# Mutational analysis of a minibinder against an NAD-dependent protein deacylase

The binder covered a broad surface of loops and short helical stretches on an NAD-dependent protein deacylase from Gammaproteobacteria. This surface combined nonpolar side chains, exposed backbone and several charged residues.

Target sequence: MNGESAPGWPNDAVRRIAAANNVLVLTGAGMSAESGIATFRDAQTGLWAKFRPEDLATPQAFHEHPRRVWQWYDGRRQQVAAAEPHAGYRVLVELEKRFRHFAIATQNVDGLHQRAGSQRVFELHGNIMRTVCAQTGRPIDDEWLCEHPGEPPPSPYQPGVLARPDVVWFGETLPEGAHRAAVRSAAQADICLVIGTSSLVYPAAGLPAIAAERGAMVIEVNPDETPLTASADVIIRAPASAALVALASHLGH

Starting binder sequence: MRKYLSKEELFKKIKEQFPDFVKEYKEAIDNGDYEKADKLANKSQYESQEFIMKYYDFDDFDFF

The predicted pose of the binder on its target:
């Protein structure tokens, strides 16, 4: 009987993963696409079709057109709330239980990793479902927002200040804690799984190189070529859910 | 002189522009110089975002 039933996972890669102690997973938009999270461009329909990213996803856009930006993100929140984590997310939850150290660094703002049950998730670009004070970044609870509607609502902490989504816009600095934690995990990794990211956005795109310096096996899961492809040790040309379900099968699930 | 690059041209420019960042960033982390590491990380983010906005067709890219 030929035991090679699942596409794309070399036996050596499966053995290295099975023997690993420290795993870092880096995810991007390709991880959530199969859950029905529209890309920025795919979501630009109707009245939104005329806007460029700088018109919706910059601090300047929010300053000049706060209602427009808020309405855009509120619409995106509704799409995220309607989505469900696919089977690949559940595989990552099970893998987290298997390894001594397992962490997910995600560029995604949809919170699907956490909704699936993943515990160590570093949100590199924030989370769209959270609302914060536009001046201080302090979280604003849902009860207060329900009682003080607006587009955007006001901040409860600062007179004359608005609330905003807790996402990193173009031109803004990164959340320090999440990025530093991702780097520390990369520096300790035996395996770095890079799933569904274009590998164009830094500093996140640099995490696999940090892992490789430790001697980690760098594995790219992406249906498409990226700048990482030439330096990855293993390449799985499949969507995230199919690749992860296949990996789980190889590991004895 | 704005024009979107082909995938091959874009990958080449990314590989040329950012290898010095990765080396410097690893050094800062190894030396425990977290202030320098943060400055490098934020600089690379701004540069990669500017690069993407200048050269990339959004059909093949997604931000939130």
């Amino acid at each position: 009987m030929n035991g090679e039933s699942a596409p794309g996972w070399p036996n050596d890669a499966v053995r290295r993963i099975a023997a690993a102690n420290n795993v870092l997973v880096l995810t991007g938009a390709g991880m959530s696409a199969e859950s029905g999270i529209a890309t920025f461009r795919d979501a630009q329909t109707g009245l939104w079709a005329k806007f460029r990213p700088e018109d919706l996803a910059t601090p300047q856009a929010f300053h000049e057109h706060p209602r427009r930006v808020w309405q855009w993100y509120d619409g995106r929140r509704q799409q995220v709330a309607a989505a469900e984590p696919h089977a690949g997310y559940r595989v990552l939850v099970e893998l987290e239980k298997r390894f001594r150290h397992f962490a997910i660094a995600t560029q995604n703002v949809d919170g699907l990793h956490q909704r699936a049950g993943s515990q160590r998730v570093f949100e590199l670009h924030g989370n769209i479902m959270r609302t914060v004070c536009a001046q201080t970044g302090r979280p604003i609870d849902d009860e207060w927002l329900c009682e003080h509607p607006g587009e955007p609502p006001p901040s409860p902490y600062q007179p004359g200040v608005l609330a905003r989504p807790d996402v990193v816009w173009f031109g803004e600095t990164l959340p320090e804690g999440a990025h530093r934690a991702a780097v520390r995990s990369a520096a300790q990794a035996d395996i770095c799984l890079v799933i569904g990211t274009s590998s164009l956005v830094y500093p996140a795109a640099g995490l696999p190189a940090i892992a490789a310096e430790r001697g980690a096996m760098v594995i790219e899961v992406n249906p498409d070529e990226t700048p990482l492809t030439a330096s990855a040790d293993v390449i799985i040309r499949a969507p995230a859910s199919a690749a992860l379900v296949a990996l789980a099968s190889h590991l004895g699930h | 002189m704005r024009k979107y690059l082909s995938k091959e041209e874009l990958f080449k420019k990314i590989k040329e522009q950012f290898p010095d960042f990765v080396k410097e960033y690893k050094e800062a982390i190894d030396n425990g110089d977290y202030e320098k590491a943060d400055k490098l990380a934020n600089k690379s983010q701004y540069e990669s975002q500017e690069f993407i906005m200048k050269y990339y067709d959004f059909d093949d890219f997604d931000f939130f």

The 64-residue binder comprised two helices and a C-terminal loop. All structures were predicted, and every outcome was computed from their interfaces rather than measured. Each step mutated the incumbent, the best design so far, and was compared with it.

Step 1. F18I, in helix 1, left predicted binding about the same. Isoleucine lay against target Y202 as phenylalanine had, suggesting that this contact did not require an aromatic ring. The starting design remained the incumbent.

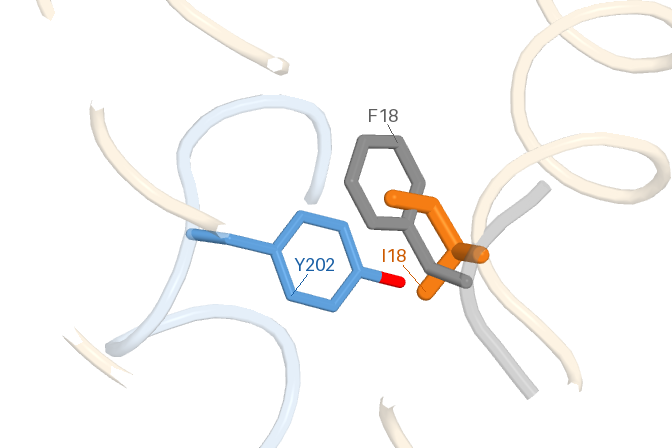
F18I beside target Y202, with the old side chain gray, the new one orange and the target blue. The close-ups each come from a single predicted structure, whose polar contacts are dashed; some don't hold up in repeat predictions, and the text doesn't count them.

Step 2. F18W also ranked level with the incumbent and was not kept. The larger ring still met target Y202, and binder V22 gained contact with target A209, without evident benefit.

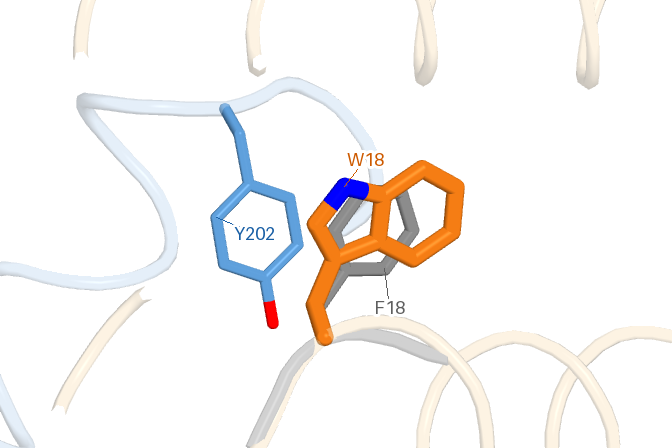
F18W beside target Y202.

Step 3. L10G made no appreciable difference to computed binding and was set aside. Removing this helix 1 side chain ended its contact with target L200, while binder I14 reached target Y202. The leucine appeared dispensable.

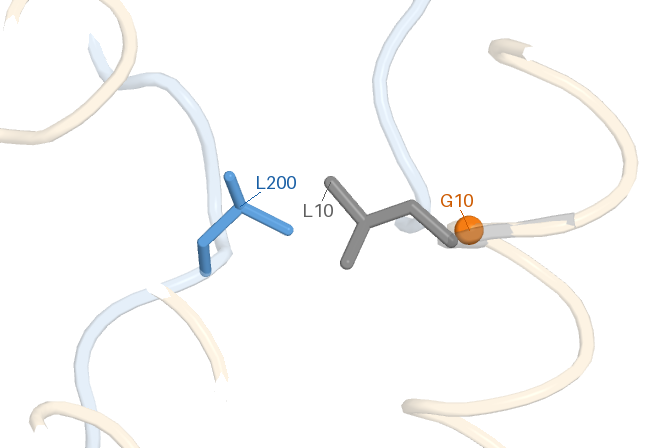
L10G beside target L200.

Step 4. F11L was predicted to weaken binding and was rejected. In helix 1, phenylalanine had spanned target E225, T226 and P227, whereas leucine reached only P227. Binder I14 and Y25 also lost contact with target P227 and I210, respectively. A broad, flat ring probably covered this stretch better.

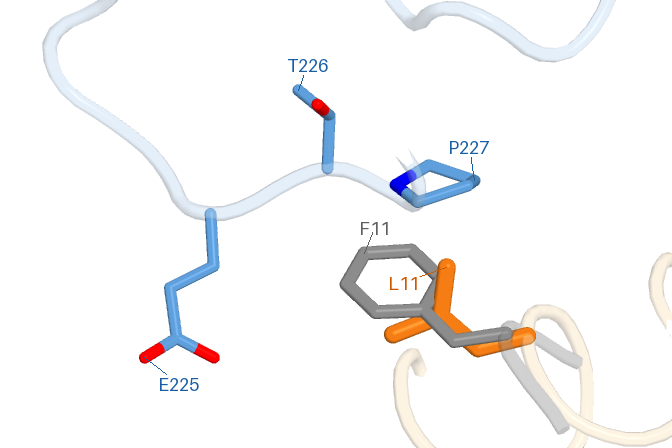
F11L with target E225, T226 and P227.

Step 5. F58I, in the C-terminal loop, ranked about the same and was not adopted. Either side chain rested on target P53, and a new salt bridge between binder D30 and target R214 brought no net advantage.

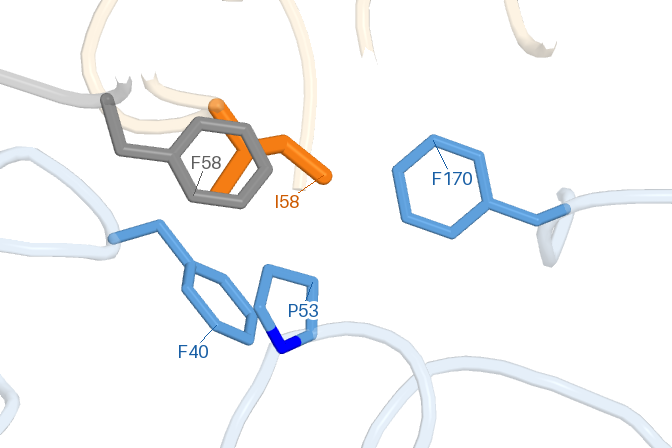
F58I with target F40, P53 and F170.

Step 6. With K7Y, computed binding went down, and the incumbent stood. The helix 1 lysine had only grazed target D224 and E225, while tyrosine settled against target L200 and P227. However, binder F11, I14 and Y25 lost contact with target E225, P227 and I210, respectively, so the ring may have disturbed existing packing.

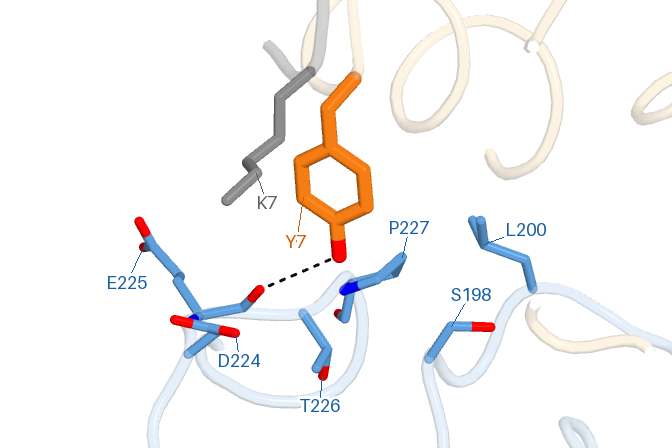
K7Y with target L200, D224, E225 and P227.

Step 7. K7R/K15R/Q49E/F63D produced no clear predicted change and was not retained. Binder R7 formed a hydrogen bond to the backbone of target E225, and binder R15 stayed peripheral. In helix 2, E49 kept contact with target F170 but lost the hydrogen bond to target G171, plausibly because a carboxylate lacks glutamine's donor group. Binder D63 gave up the phenylalanine's contact with target F170. Gains and losses may have cancelled.

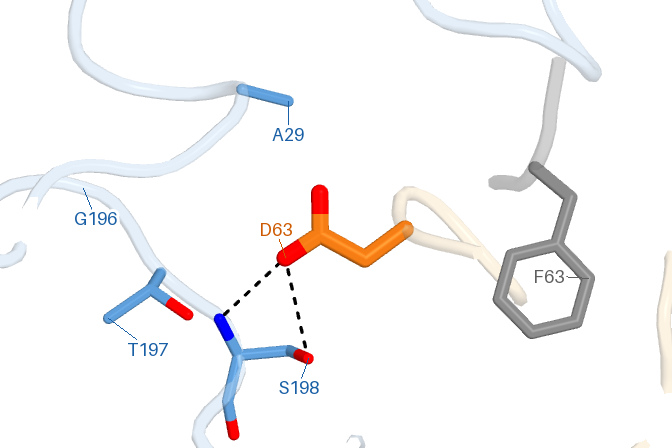
F63D near target A29 and G196 to S198, with the old binder overlaid on the new pose.

Step 8. A41F caused a large predicted loss and was discarded. The helix 2 alanine had sat against target P203. The mutant could not be placed reliably on the target, so its contacts were unknown, but a phenyl ring probably exceeded the available space.

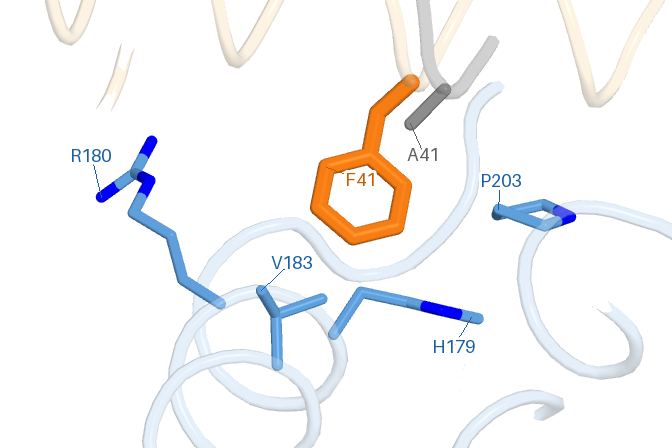
A41F with target H179, R180, V183 and P203.

Step 9. K7D/F11L/N42G/D62N ranked far lower and was dropped. No dependable binding pose emerged. Besides altering the peripheral K7 and repeating the unfavorable F11L, it removed the binder N42 side chain, which had touched target T173 and hydrogen-bonded to the backbone of target L174. It also neutralized binder D62 beside target A29. Glycine might have loosened helix 2, but no single cause could be assigned.

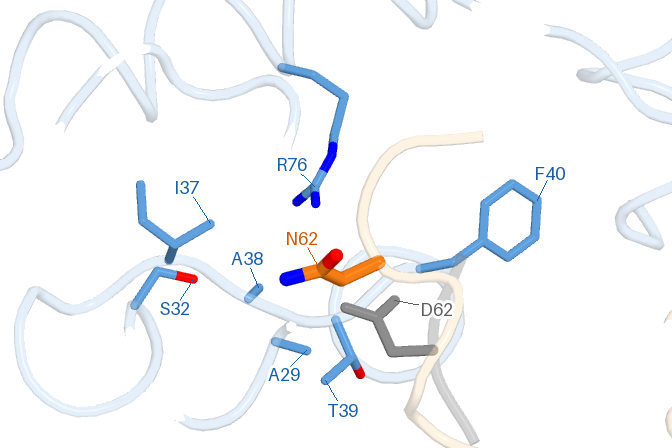
D62N with target A29, T39, F40 and R76.

Step 10. I14V left the ranking essentially unchanged and was not kept. The shorter helix 1 side chain retained target P227 but no longer reached target L200, suggesting that slightly less volume was tolerated.

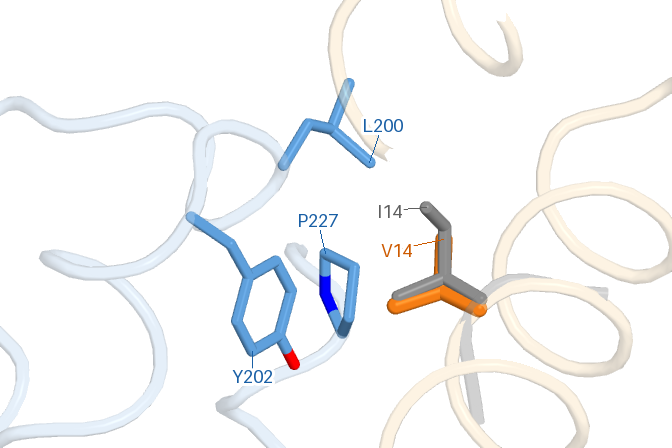
I14V with target L200, Y202 and P227.

Step 11. Y25F/D30N/Q45E/I52R was expected to be a weaker binder and was rejected. Without its hydroxyl, binder F25 lost the hydrogen bond to target H179 and lay against target Y202, G206 and I210. Binder N30 replaced a like-charge approach to target E213 with hydrogen bonds to target E213 and R214. Binder E45 lost a hydrogen bond to the backbone of target E172, and binder R52 largely abandoned the isoleucine's packing against target L200 and V201. Placing a charge at that nonpolar patch was a plausible cost, although it was not tested alone.

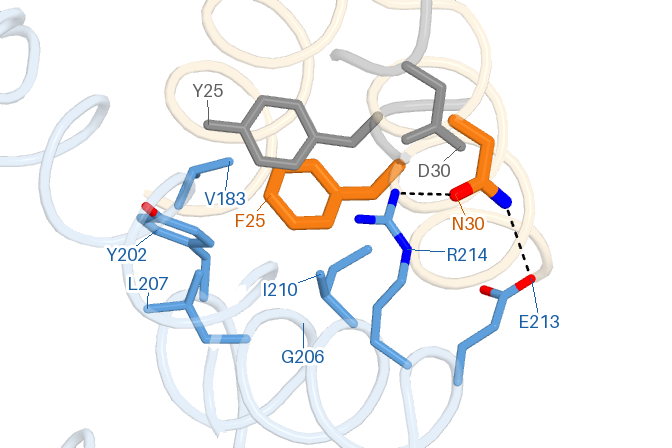
Y25F/D30N with target Y202, G206, I210, E213 and R214.

Step 12. Q45T, in helix 2, gave a predicted loss and was not adopted. Threonine still touched target L174, but its hydrogen bond went to the backbone of target Y202 instead of E172, and binder I14 lost target P227. The short, branched side chain may have filled this site less well.

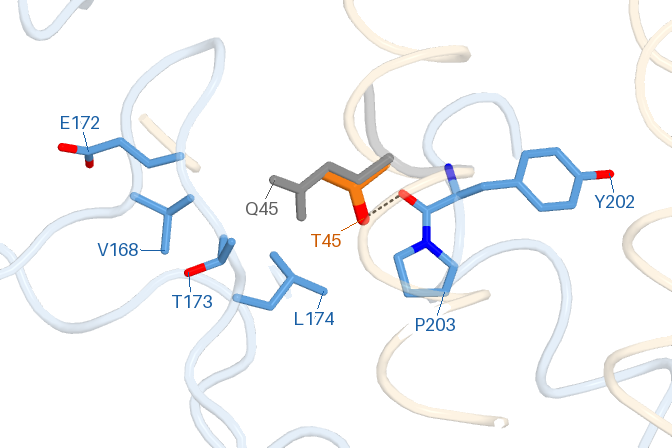
Q45T with target E172, L174 and Y202.

Step 13. K15L was predicted to strengthen binding and became the incumbent. The helix 1 lysine had made only glancing contact with target P227 and A230, whereas leucine rested against P227. A nonpolar side chain likely suited the proline ring better, outweighing the contact lost between binder Y25 and target I210.

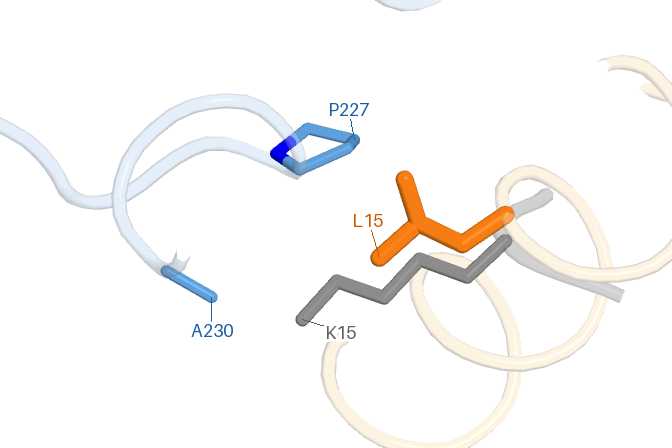
K15L with target P227 and A230.

Step 14. A41Y sent computed binding sharply down and was discarded. As with phenylalanine, no reliable pose was obtained. Both results suggested that the space beside target P203 accommodated alanine but not an aromatic ring.

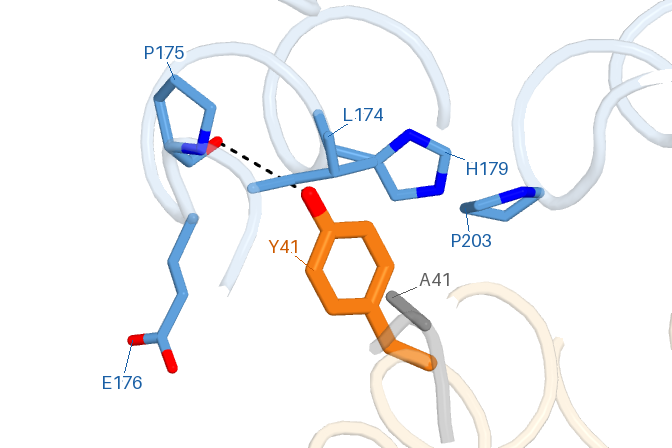
A41Y with target L174, E176, H179 and P203.

Step 15. I14F ranked far below the incumbent and was rejected. Isoleucine had contacted target Y202 in this background, and phenylalanine touched both Y202 and L200. Further contacts appeared elsewhere, including a hydrogen bond from binder Y25 to target H179. These additions did not explain the loss, although strain from the bulkier side chain was possible.

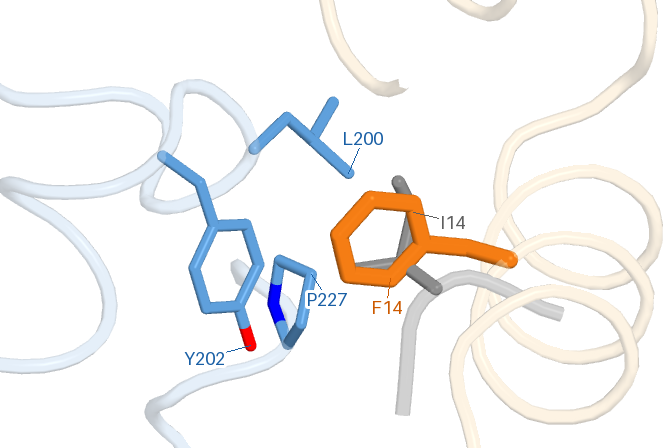
I14F with target L200, Y202 and P227.

Step 16. F61L had no clear effect on predicted binding and was not carried forward. This loop residue left target L200 and only brushed target A29, while binder F58 gained target F170, perhaps in compensation.

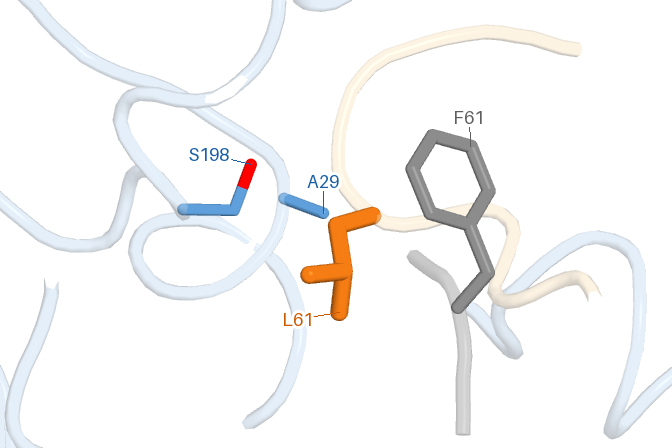
F61L near target A29 and S198, with the old binder overlaid on the new pose.

Step 17. Q45F yielded a predicted gain and joined K15L in the incumbent. Glutamine had touched only target L174 in this background, whereas phenylalanine also reached target H125, V168, V201 and Y202. Binder Y25 and S48 gained target P203 and V201, respectively. The ring appeared to fill a largely hydrophobic pocket that glutamine and threonine had left partly empty.

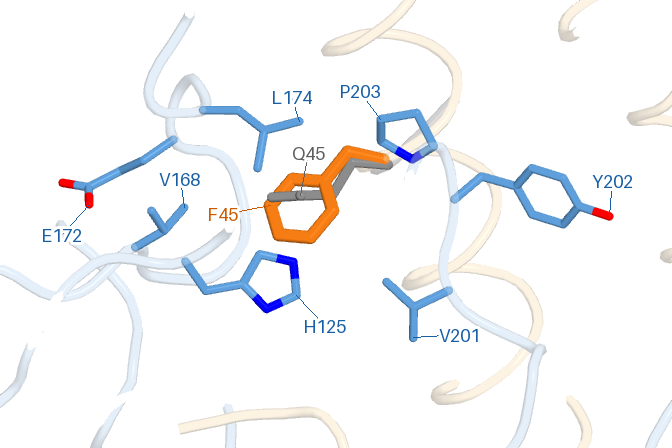
Q45F with target H125, V168, L174, V201 and Y202.

Step 18. F18L/F21Y/K26L/S48N ranked higher and was adopted. Binder L18 kept contact with target Y202, hydrogen-bonded to it through its own backbone and reached target A209. Binder Y21 preserved the ring contacts with target Y202 and P203 and added a hydrogen bond to target H179. Binder L26 lay along target I210, E213 and R214, removing a positive charge from beside that arginine. In helix 2, N48 hydrogen-bonded to the backbone of target L200 as well as Y202, the serine's partner. Each change was chemically plausible, but their contributions could not be separated.

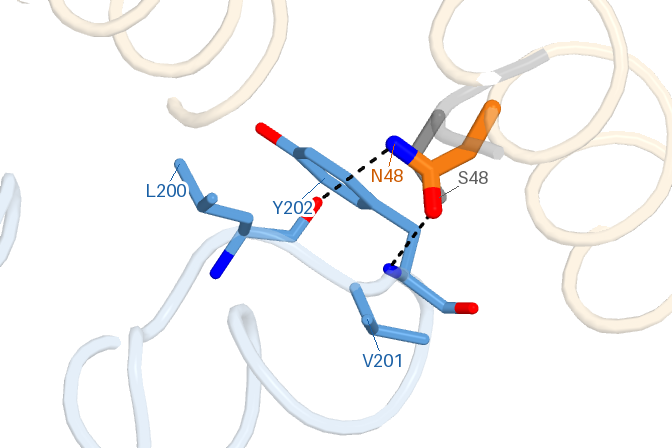
S48N with target L200, V201 and Y202.

The best design carried K15L/F18L/F21Y/K26L/Q45F/S48N. It ranked far above the starting design, and its interface was predicted with confidence.

Final binder sequence: MRKYLSKEELFKKILEQLPDYVKEYLEAIDNGDYEKADKLANKSFYENQEFIMKYYDFDDFDFF

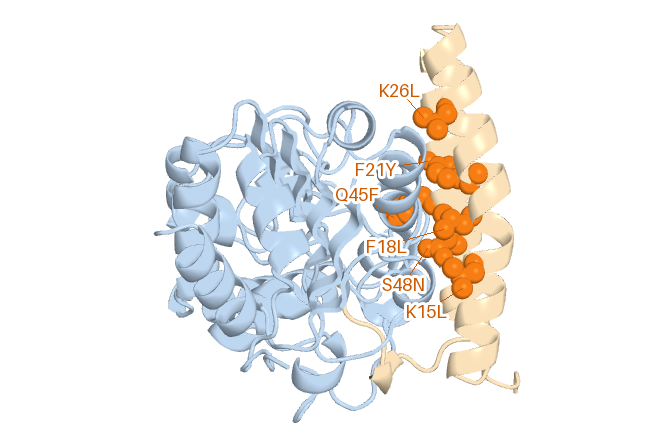
The final complex, with the target pale blue, the binder pale orange and the mutated side chains as orange spheres.

Overall, the predictions favored nonpolar coverage of target L200 to P203 and its surroundings, supplemented by hydrogen bonds. Single mutations supported a large hydrophobic ring at binder position 45, finally lodged against target V168, L174 and P203, together with phenylalanine at binder position 11 and leucine at 15, both over target P227. Binder L18, Y21, L26 and N48 were favored as a group, offering aliphatic contact with the target helix around I210 and hydrogen bonds to target H179 and the L200 and Y202 backbone. The final model also retained binder N42 against the backbone of target L174 and binder I52 against target L200, each replaced only within combinations that ranked lower.

On the binder, the predictions favored keeping position 41 small and position 14 aliphatic, and avoiding aromatic rings at either, tyrosine at 7, leucine at 11 and threonine at 45. Positions 10, 18, 58 and 61 tolerated the substitutions tried. Added contacts alone did not ensure a predicted gain, and extra bulk appeared useful only where the target had room for it.